The target is the SCP2 sterol-binding domain-containing protein from Aquidulcibacter sp.

Here is its sequence: MAYRRNTIASVPFASLEWGKALMERLNLNTAYARLAATWQGAVLFQDTETCRFLWLDIYEGKCRDVAAWTSTGDPATRDAPFVFRARTAVWRRLCEGTLHPTTALATRQLKVTGNMLQVMRYAQATVAMVKSAQEVSTSWT

And here is our starting design, a minibinder of 75 residues: MSKKDLEEFLLSVAKAVGNFEEMFESMGDFLLEYFEEKGITDEEEQQEFAEELFELWEAYEDEDLAEYYKEIAKQ

In silico complex, binder last:
């Protein structure tokens, strides 16, 4: 049922609405559930240009909660053992499928703070999460 | 952890995968197998190995790394 507009609505990258859309897609993604079945730890995503922060409560293949905010500082409002940082163009290429997430990590276009062993062990889960993100109708402005 | 151990590990991954992009995707599975085979059970030692491995990985261009380990594997 679509009463709002002639076009499909898009939501700003890393907004609360975007994070909720990702959570919905991710919790339906059976490949992600399998690949991330043993992952424990919240993940914080930062777009360094828009100063947007998106926090996902990731636990054993599920996203249980989402928070989003804007700030010019480090993410001090929520604890996250894993922080992923990138410029808007990098996030856009990941979401559009023109940059592979493991390439972005290896070339430091996507910077990570946290346990690198866990990041490497769950590289395939990261790929699956990005595929879910690609299903979200995203606005880049 | 020695640079030789890191390079031996990367050689084994390169021989098994043969494709640079797929090496990083498979790295986690190969790390777990390596730690099991070598009896490395200490979590801090495992994390240090993974961090040093990532630093070595970043030191190579995509094509240079694949070519380097393919040549070493022939010897």
């Amino acid at each position: 049922m679509a009463y709002r507009r002639n076009t499909i609505a898009s939501v700003p990258f890393a907004s609360l609405e975007w994070g909720k859309a990702l959570m919905e897609r991710l919790n339906l993604n059976t490949a992600y559930a399998r690949l991330a079945a043993t992952w424990q730890g919240a993940v914080l995503f930062q777009d360094t240009e828009t100063c947007r922060f998106l926090w996902l409560d990731i636990y054993e293949g599920k996203c249980r909660d989402v928070a989003a905010w804007t700030s010019t500082g480090d993410p001090a409002t929520r604890d996250a053992p894993f922080v992923f940082r990138a410029r808007t163009a990098v996030w856009r290429r990941l979401c559009e499928g023109t940059l592979h997430p493991t390439t972005a990590l290896a070339t430091r276009q996507l910077k990570v703070t946290g346990n690198m062993l866990q990041v490497m062990r769950y590289a395939q889960a990261t790929v699956a999460m990005v595929k879910s993100a690609q299903e979200v109708s995203t606005s880049w402005t | 952890m020695s640079k030789k151990d890191l390079e031996e590990f990367l050689l084994s991954v390169a021989k098994a995968v043969g494709n640079f992009e797929e090496m990083f995707e498979s790295m986690g599975d190969f790390l777990l197998e390596y730690f099991e085979e070598k009896g490395i059970t200490d979590e801090e030692e495992q994390q240090e190995f993974a961090e040093e491995l990532f630093e070595l990985w970043e030191a190579y261009e995509d094509e240079d790394l694949a070519e380097y380990y393919k040549e070493i594997a022939k010897q």

Nothing here is measured experimentally: the structures and the effects on binding are all computational predictions.

We begin with Glu21→Thr, in the binder's second helix, which is predicted to be neutral. Neither the starting design nor this variant can be placed reliably on the target, so we have no contacts to compare. The starting design remains the current lead.

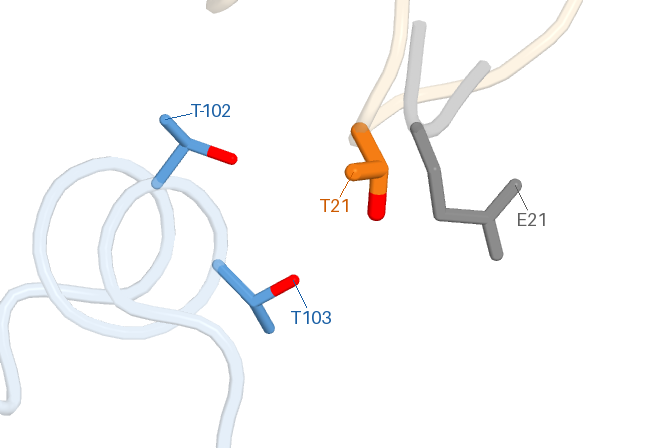
Here is Glu21→Thr near target Thr102 and Thr103, with the old side chain gray, the new one orange and the target's residues blue. Only one of the repeated predictions is pictured each time, with dashes for its possible hydrogen bonds; the text follows the consensus of the predictions, so the two can differ.

The second trial, Leu31→Phe in the same helix, is predicted to be deleterious. A rigid aromatic ring may fit less easily than leucine, but with no dependable pose for either design, that is only a guess.

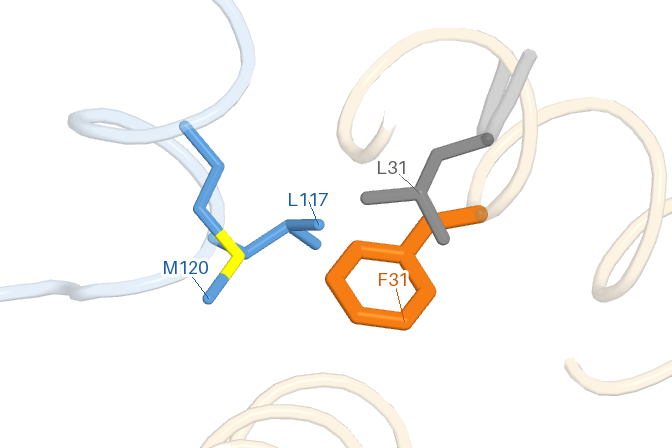
Leu31→Phe is shown with target Leu117 and Met120.

Next come Gln46→Phe and Glu51→Asp, both in the third helix, and together they are predicted to be deleterious. One adds hydrophobic bulk and the other shortens an acid. We cannot separate their effects, and the placement is still uncertain.

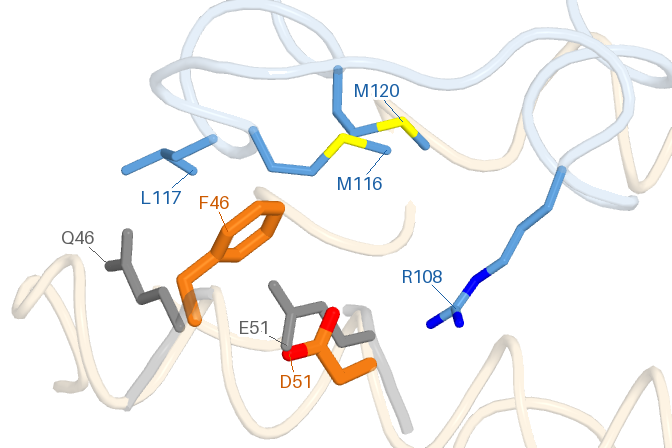
Gln46→Phe and Glu51→Asp appear with target Arg108, Met116, Leu117 and Met120, the old binder overlaid on the new pose.

For the fourth trial, Glu21→Asp, the prediction is neutral, and the current lead stands. Keeping the negative charge on a shorter side chain does no more to settle the pose than removing it with threonine.

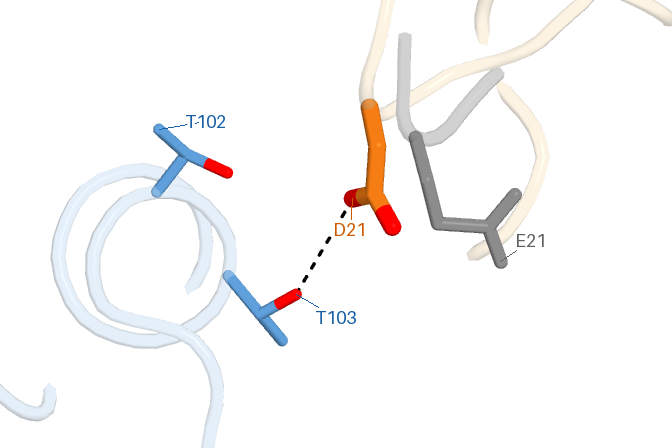
Glu21→Asp is drawn beside target Thr102 and Thr103.

One helical turn along, Glu25→Leu is predicted to be neutral too, so we leave it behind. It trades an acid for a hydrophobic side chain, and no well-defined interface emerges.

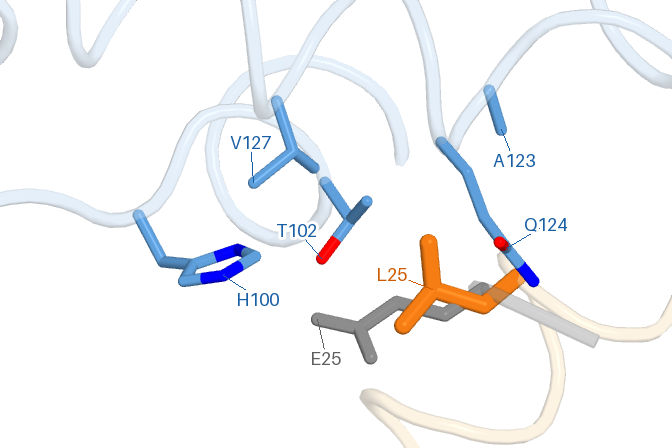
This view shows Glu25→Leu with target His100, Thr102, Ala123, Gln124 and Val127.

Next door, Phe24→His is predicted to be deleterious. Histidine has a smaller, more polar ring, which suggests that hydrophobic surface matters here, though we have no trustworthy contacts to check.

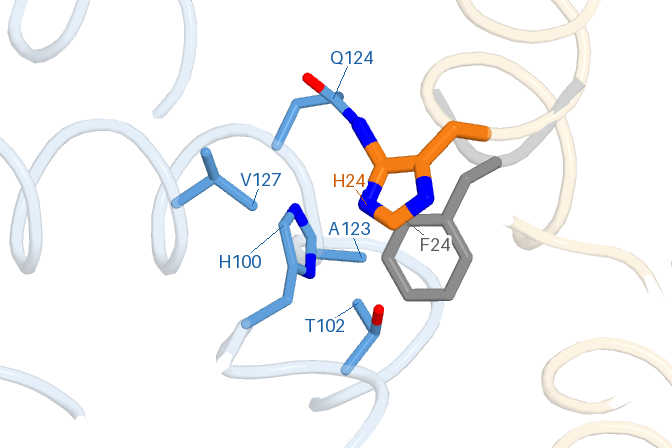
Phe24→His appears with target His100, Thr102, Ala123, Gln124 and Val127, the old binder superimposed on the new pose.

The seventh trial combines Leu31→Glu in the second helix with Gln47→Pro in the third, and the pair is predicted to be deleterious. A charge replaces a hydrophobic group, and proline tends to disrupt helices. Either could be responsible, and the unresolved pose cannot tell us which.

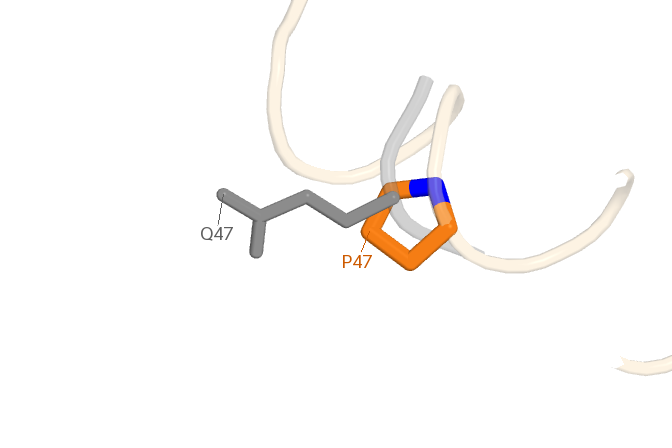
Gln47→Pro is shown with the old binder overlaid on the new pose and no target residue near enough to draw.

Now take Gln46→Met, which is predicted to be neutral. A flexible, nonpolar side chain in place of the amide leaves the binder's position just as unclear. The current lead is still the starting design.

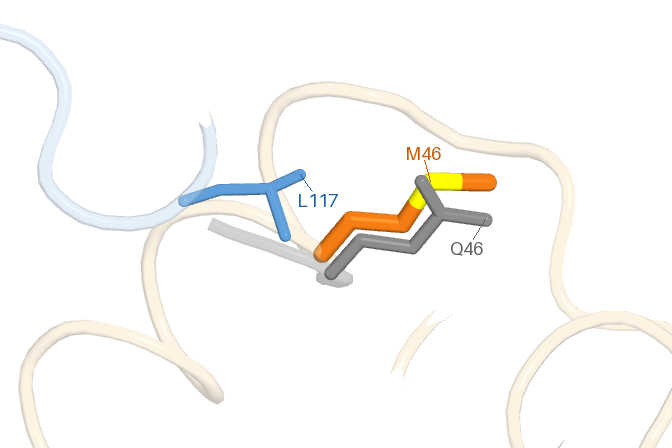
Gln46→Met is drawn with target Leu117.

The ninth trial makes two changes in the third helix, Gln47→Asp and Phe54→Tyr, and is predicted to be beneficial. For the first time, we have a pose reliable enough to read. The binder's Asp47 forms a hydrogen bond with target Asn115, while its Tyr54 rests against target Met116 and Met120. A carboxylate is a good acceptor for an asparagine amide, and methionines fit readily around aromatic rings. Both changes are therefore plausible contributors, and neither can claim the credit alone. We carry both into the current lead.

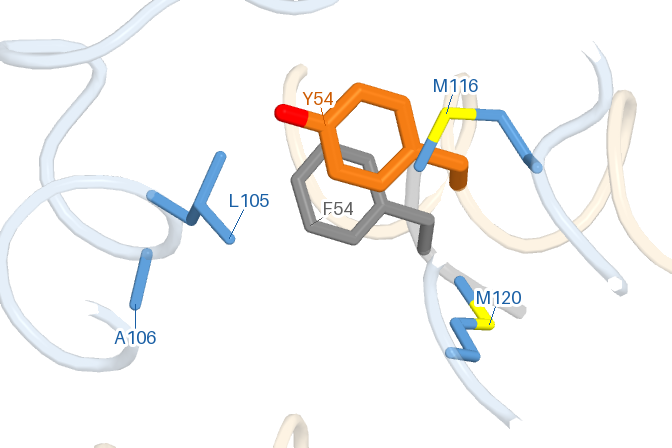
Phe54→Tyr is seen among target Leu105, Ala106, Met116 and Met120.

On that background, Phe24→Met is predicted to be deleterious. The binder's Phe24 lies against target Leu105 and Met120, and with methionine the pose becomes uncertain again. Taken with the histidine trial, this suggests that the position needs a side chain that is both aromatic and hydrophobic.

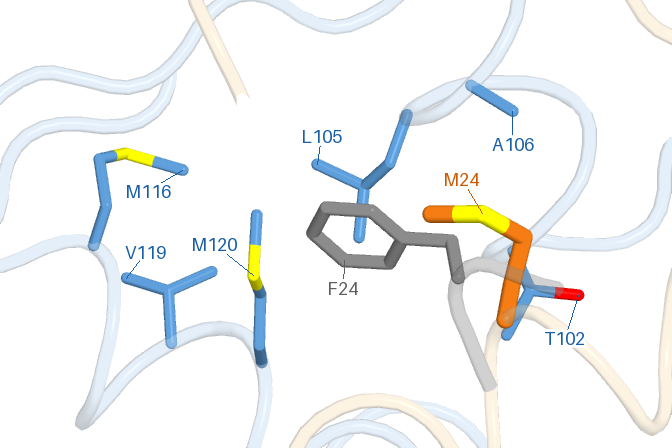
Phe24→Met is shown with target Thr102, Leu105, Ala106, Met116, Val119 and Met120.

Over in the third helix, Glu61→Asp is predicted to have a deleterious effect. The glutamate touches target Thr107, whereas the aspartate variant has no reliable placement. Since the charge is unchanged, the lost reach is a likely cause.

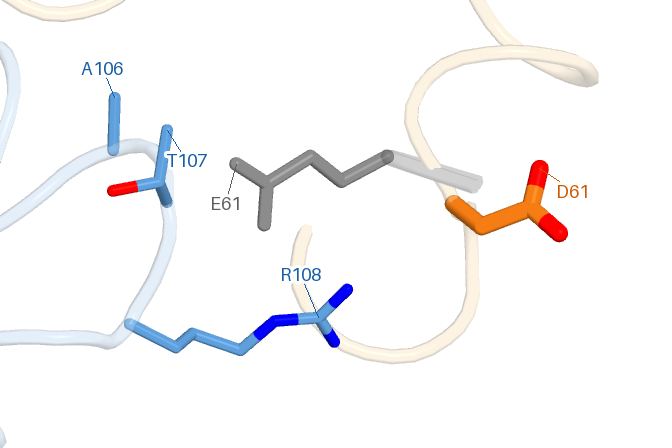
Glu61→Asp appears beside target Ala106, Thr107 and Arg108.

The twelfth trial pairs Gln46→Ser with Asp62→Asn, both in the third helix, and the predicted effect is deleterious. In the current lead, Gln46 only grazes target Leu117 and Asp62 only brushes target Arg108, yet the variant loses its defined pose. Removing a negative charge near the arginine might matter, but this trial does not isolate that.

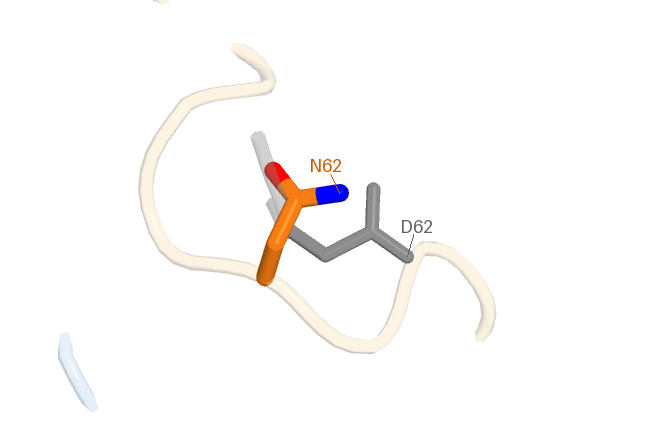
Asp62→Asn is shown with the variant overlaid on the earlier design's pose and no target residue close enough to include.

We turn to Glu58→Gln, in the same helix, which is predicted to be beneficial. The glutamate makes a backbone hydrogen bond to target Arg108. The glutamine instead lies against that arginine and hydrogen-bonds to the backbone of target Leu105. Its amide can donate a hydrogen to a backbone carbonyl, as a charged glutamate cannot, and that may be the advantage.

The second helix adjusts too. Binder Glu21 gains contact with target Thr102, binder Phe24 reaches target Ala123, and binder Glu25 trades its contact with Thr102 for a hydrogen bond to target His100. Gln58 joins the current lead.

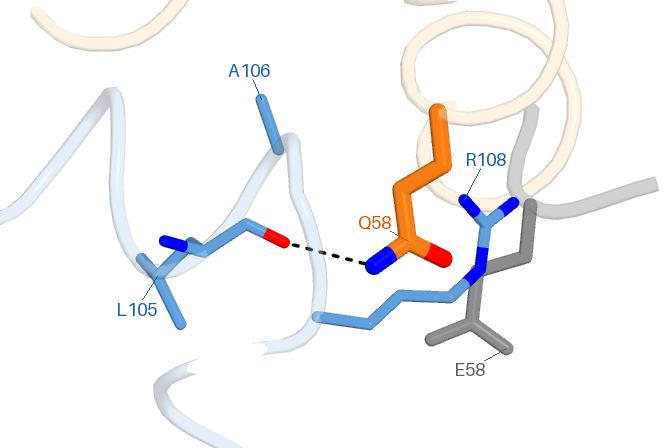
Glu58→Gln is drawn with target Leu105, Ala106 and Arg108.

Ala50→Val and Glu61→Asp, tried together in the third helix, are predicted to be strongly deleterious. Beforehand, Ala50 nestles against target Met116 and Leu117, and Glu61 against target Ala106 and Thr107. Afterward, the binder cannot be placed with confidence. Branched valine may crowd a tight spot, but Asp61 is unfavorable by itself in the earlier trial, so we cannot pin the loss on valine.

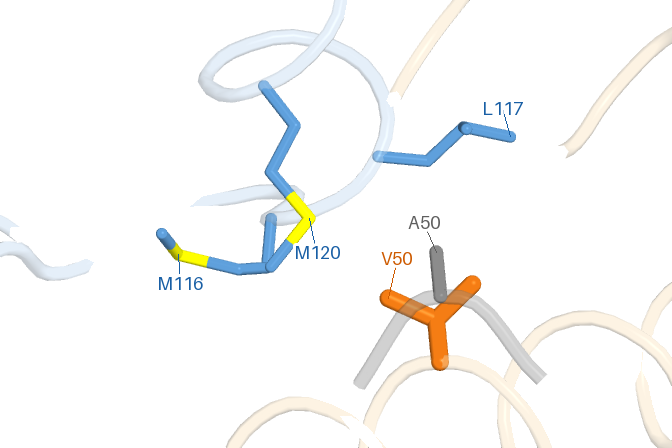
Ala50→Val is seen with target Met116, Leu117 and Met120.

In the fifteenth trial, Trp57→Phe is predicted to be deleterious. From the third helix, tryptophan spans target Thr102, Leu105 and Ala106, while phenylalanine reaches only Ala106. Binder Tyr54 gains a hydrogen bond to the target's Leu105 backbone, but binder Glu25 loses its bonds to target His100 and Gln124. The larger ring system seems better suited to covering this patch.

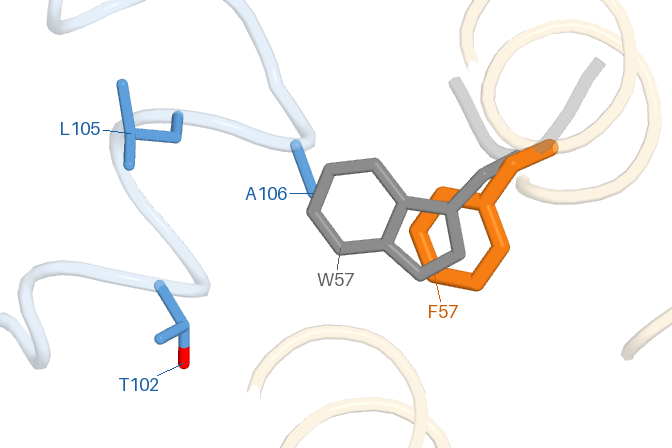
Trp57→Phe appears with target Thr102, Leu105 and Ala106.

What about Gln58→Phe? It is predicted to be deleterious. The ring lies across target Ala106, Thr107 and Arg108, but cannot make glutamine's hydrogen bond to the Leu105 backbone. Binder Tyr54 picks up a bond to that backbone, while binder Glu21 loses touch with target Thr102 and Thr103. With glutamine favored over both glutamate and phenylalanine, a hydrogen-bond donor looks more useful here than charge or bulk.

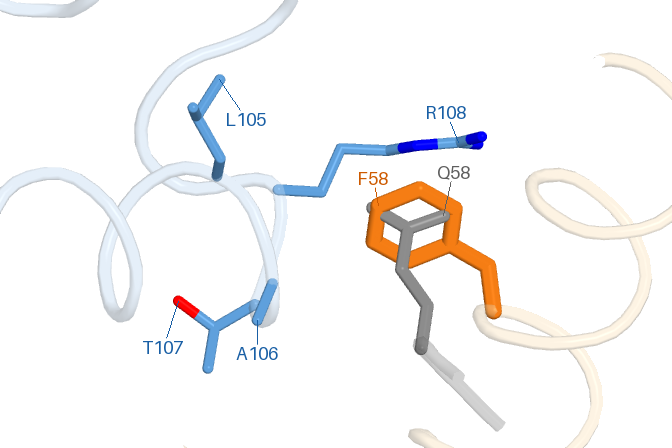
Gln58→Phe is shown against target Leu105, Ala106, Thr107 and Arg108.

For Tyr54→Val, the predicted effect is deleterious. Both side chains touch target Met116 and Met120, so the immediate partners do not explain it. Elsewhere, binder Leu31, Asp47 and Ala50 gain contacts around those methionines, while binder Glu21 loses target Thr102 and Thr103, and binder Glu25 its backbone bond to target Gln124. Perhaps the smaller residue lets the binder shift at the expense of that edge.

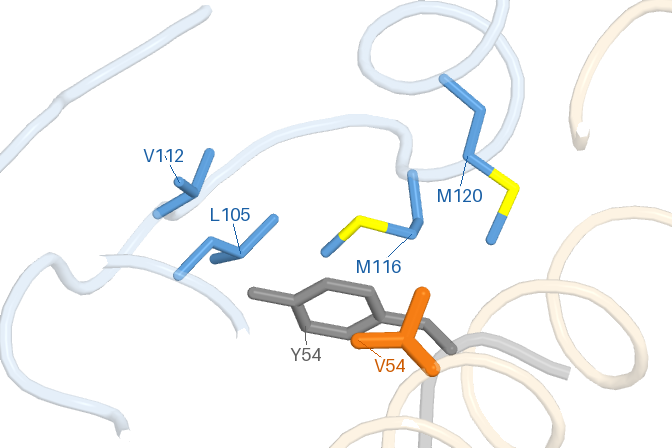
Tyr54→Val is drawn among target Leu105, Val112, Met116 and Met120.

Back in the second helix, Glu21→His is predicted to be strongly beneficial. The glutamate touches target Thr102 and hydrogen-bonds to target Thr103. Histidine keeps a bond to Thr103, makes a backbone hydrogen bond to Thr102, and settles against Thr103 and target Ala106. Binder Phe24 also gains target Val119, and binder Gln58 adds a hydrogen bond to target Arg108. Binder Glu25 swaps its bond to target His100 for contact with Thr102, which binder Trp57 no longer touches.

A ring that can both pack and hydrogen-bond plausibly suits this partly polar patch. Threonine and aspartate, both predicted to be neutral here, lack such a ring, although those trials use the starting design and are not a clean comparison. His21 goes into the current lead.

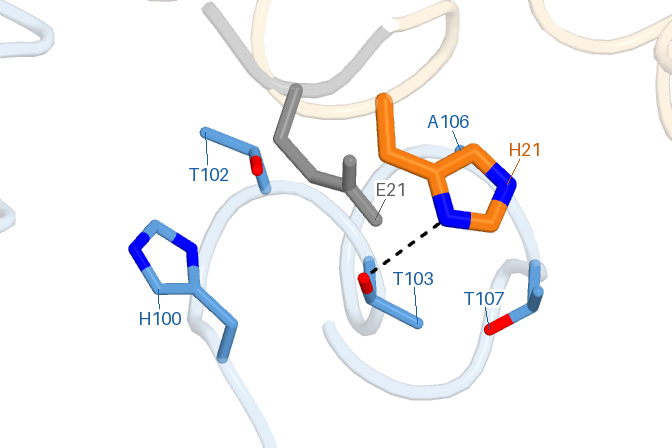
Glu21→His appears with target His100, Thr102, Thr103, Ala106 and Thr107.

The nineteenth trial, Glu51→Asp in the third helix, is predicted to be strongly deleterious. Either acid makes only glancing contact with target Met116, so the local picture does not account for the drop. Farther away, binder Tyr54 gains a bond to the target's Leu105 backbone, but binder His21 loses its backbone bond to target Thr102 and its contact with target Ala106, and binder Glu25 loses target Val127. The effect may be indirect, through how the helices sit. We keep Glu51.

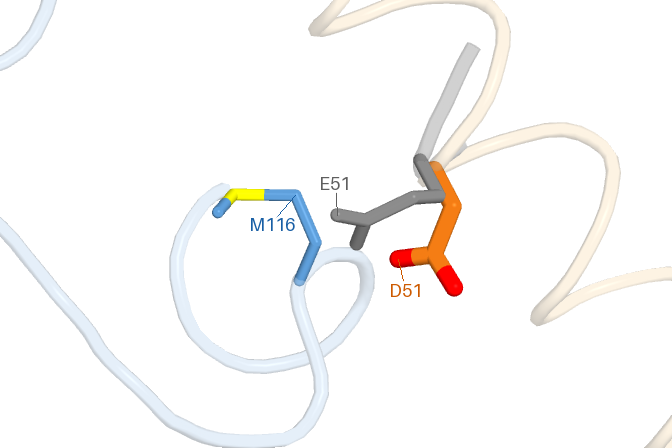
Glu51→Asp is shown beside target Met116.

The best design overall is thus the one from the eighteenth trial, carrying Glu21→His, Gln47→Asp, Phe54→Tyr and Glu58→Gln. Together these changes are predicted to be strongly beneficial relative to the start, and the interface is modelled with confidence.

Here is its sequence: MSKKDLEEFLLSVAKAVGNFHEMFESMGDFLLEYFEEKGITDEEEQDEFAEELYELWQAYEDEDLAEYYKEIAKQ

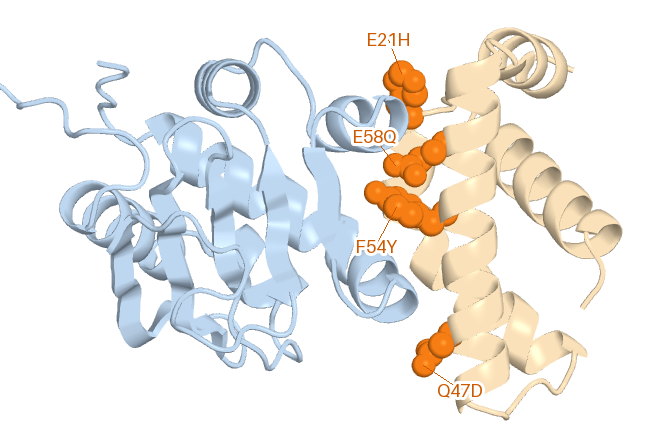
The whole final complex has the target in pale blue, the binder in pale orange and the side chains that differ from the start as orange spheres.

So what does this target want from a binder? The predictions favor two helices that present a hydrophobic face to target Leu105, Ala106, Met116, Leu117 and Met120. On the binder, that means large aromatics at the center: Phe24, Tyr54 and Trp57. Met27, Leu31, Phe35, Ala50 and Leu53 fill in around them, though of these only Leu31 is tested alone.

Around that face, the predictions favor specific polar partners. These are a histidine at binder position 21 for target Thr102 and Thr103, and a glutamine at 58 for the target's Leu105 backbone and Arg108. Binder Asp47 also hydrogen-bonds to target Asn115, and binder Asp62 forms a salt bridge with target Arg108, though neither contribution is isolated.

The predictions argue against shrinking the central aromatics, putting phenylalanine at binder position 31 or 58, and shortening the binder's Glu51 or Glu61 to aspartate, even where the side chain hardly meets the target.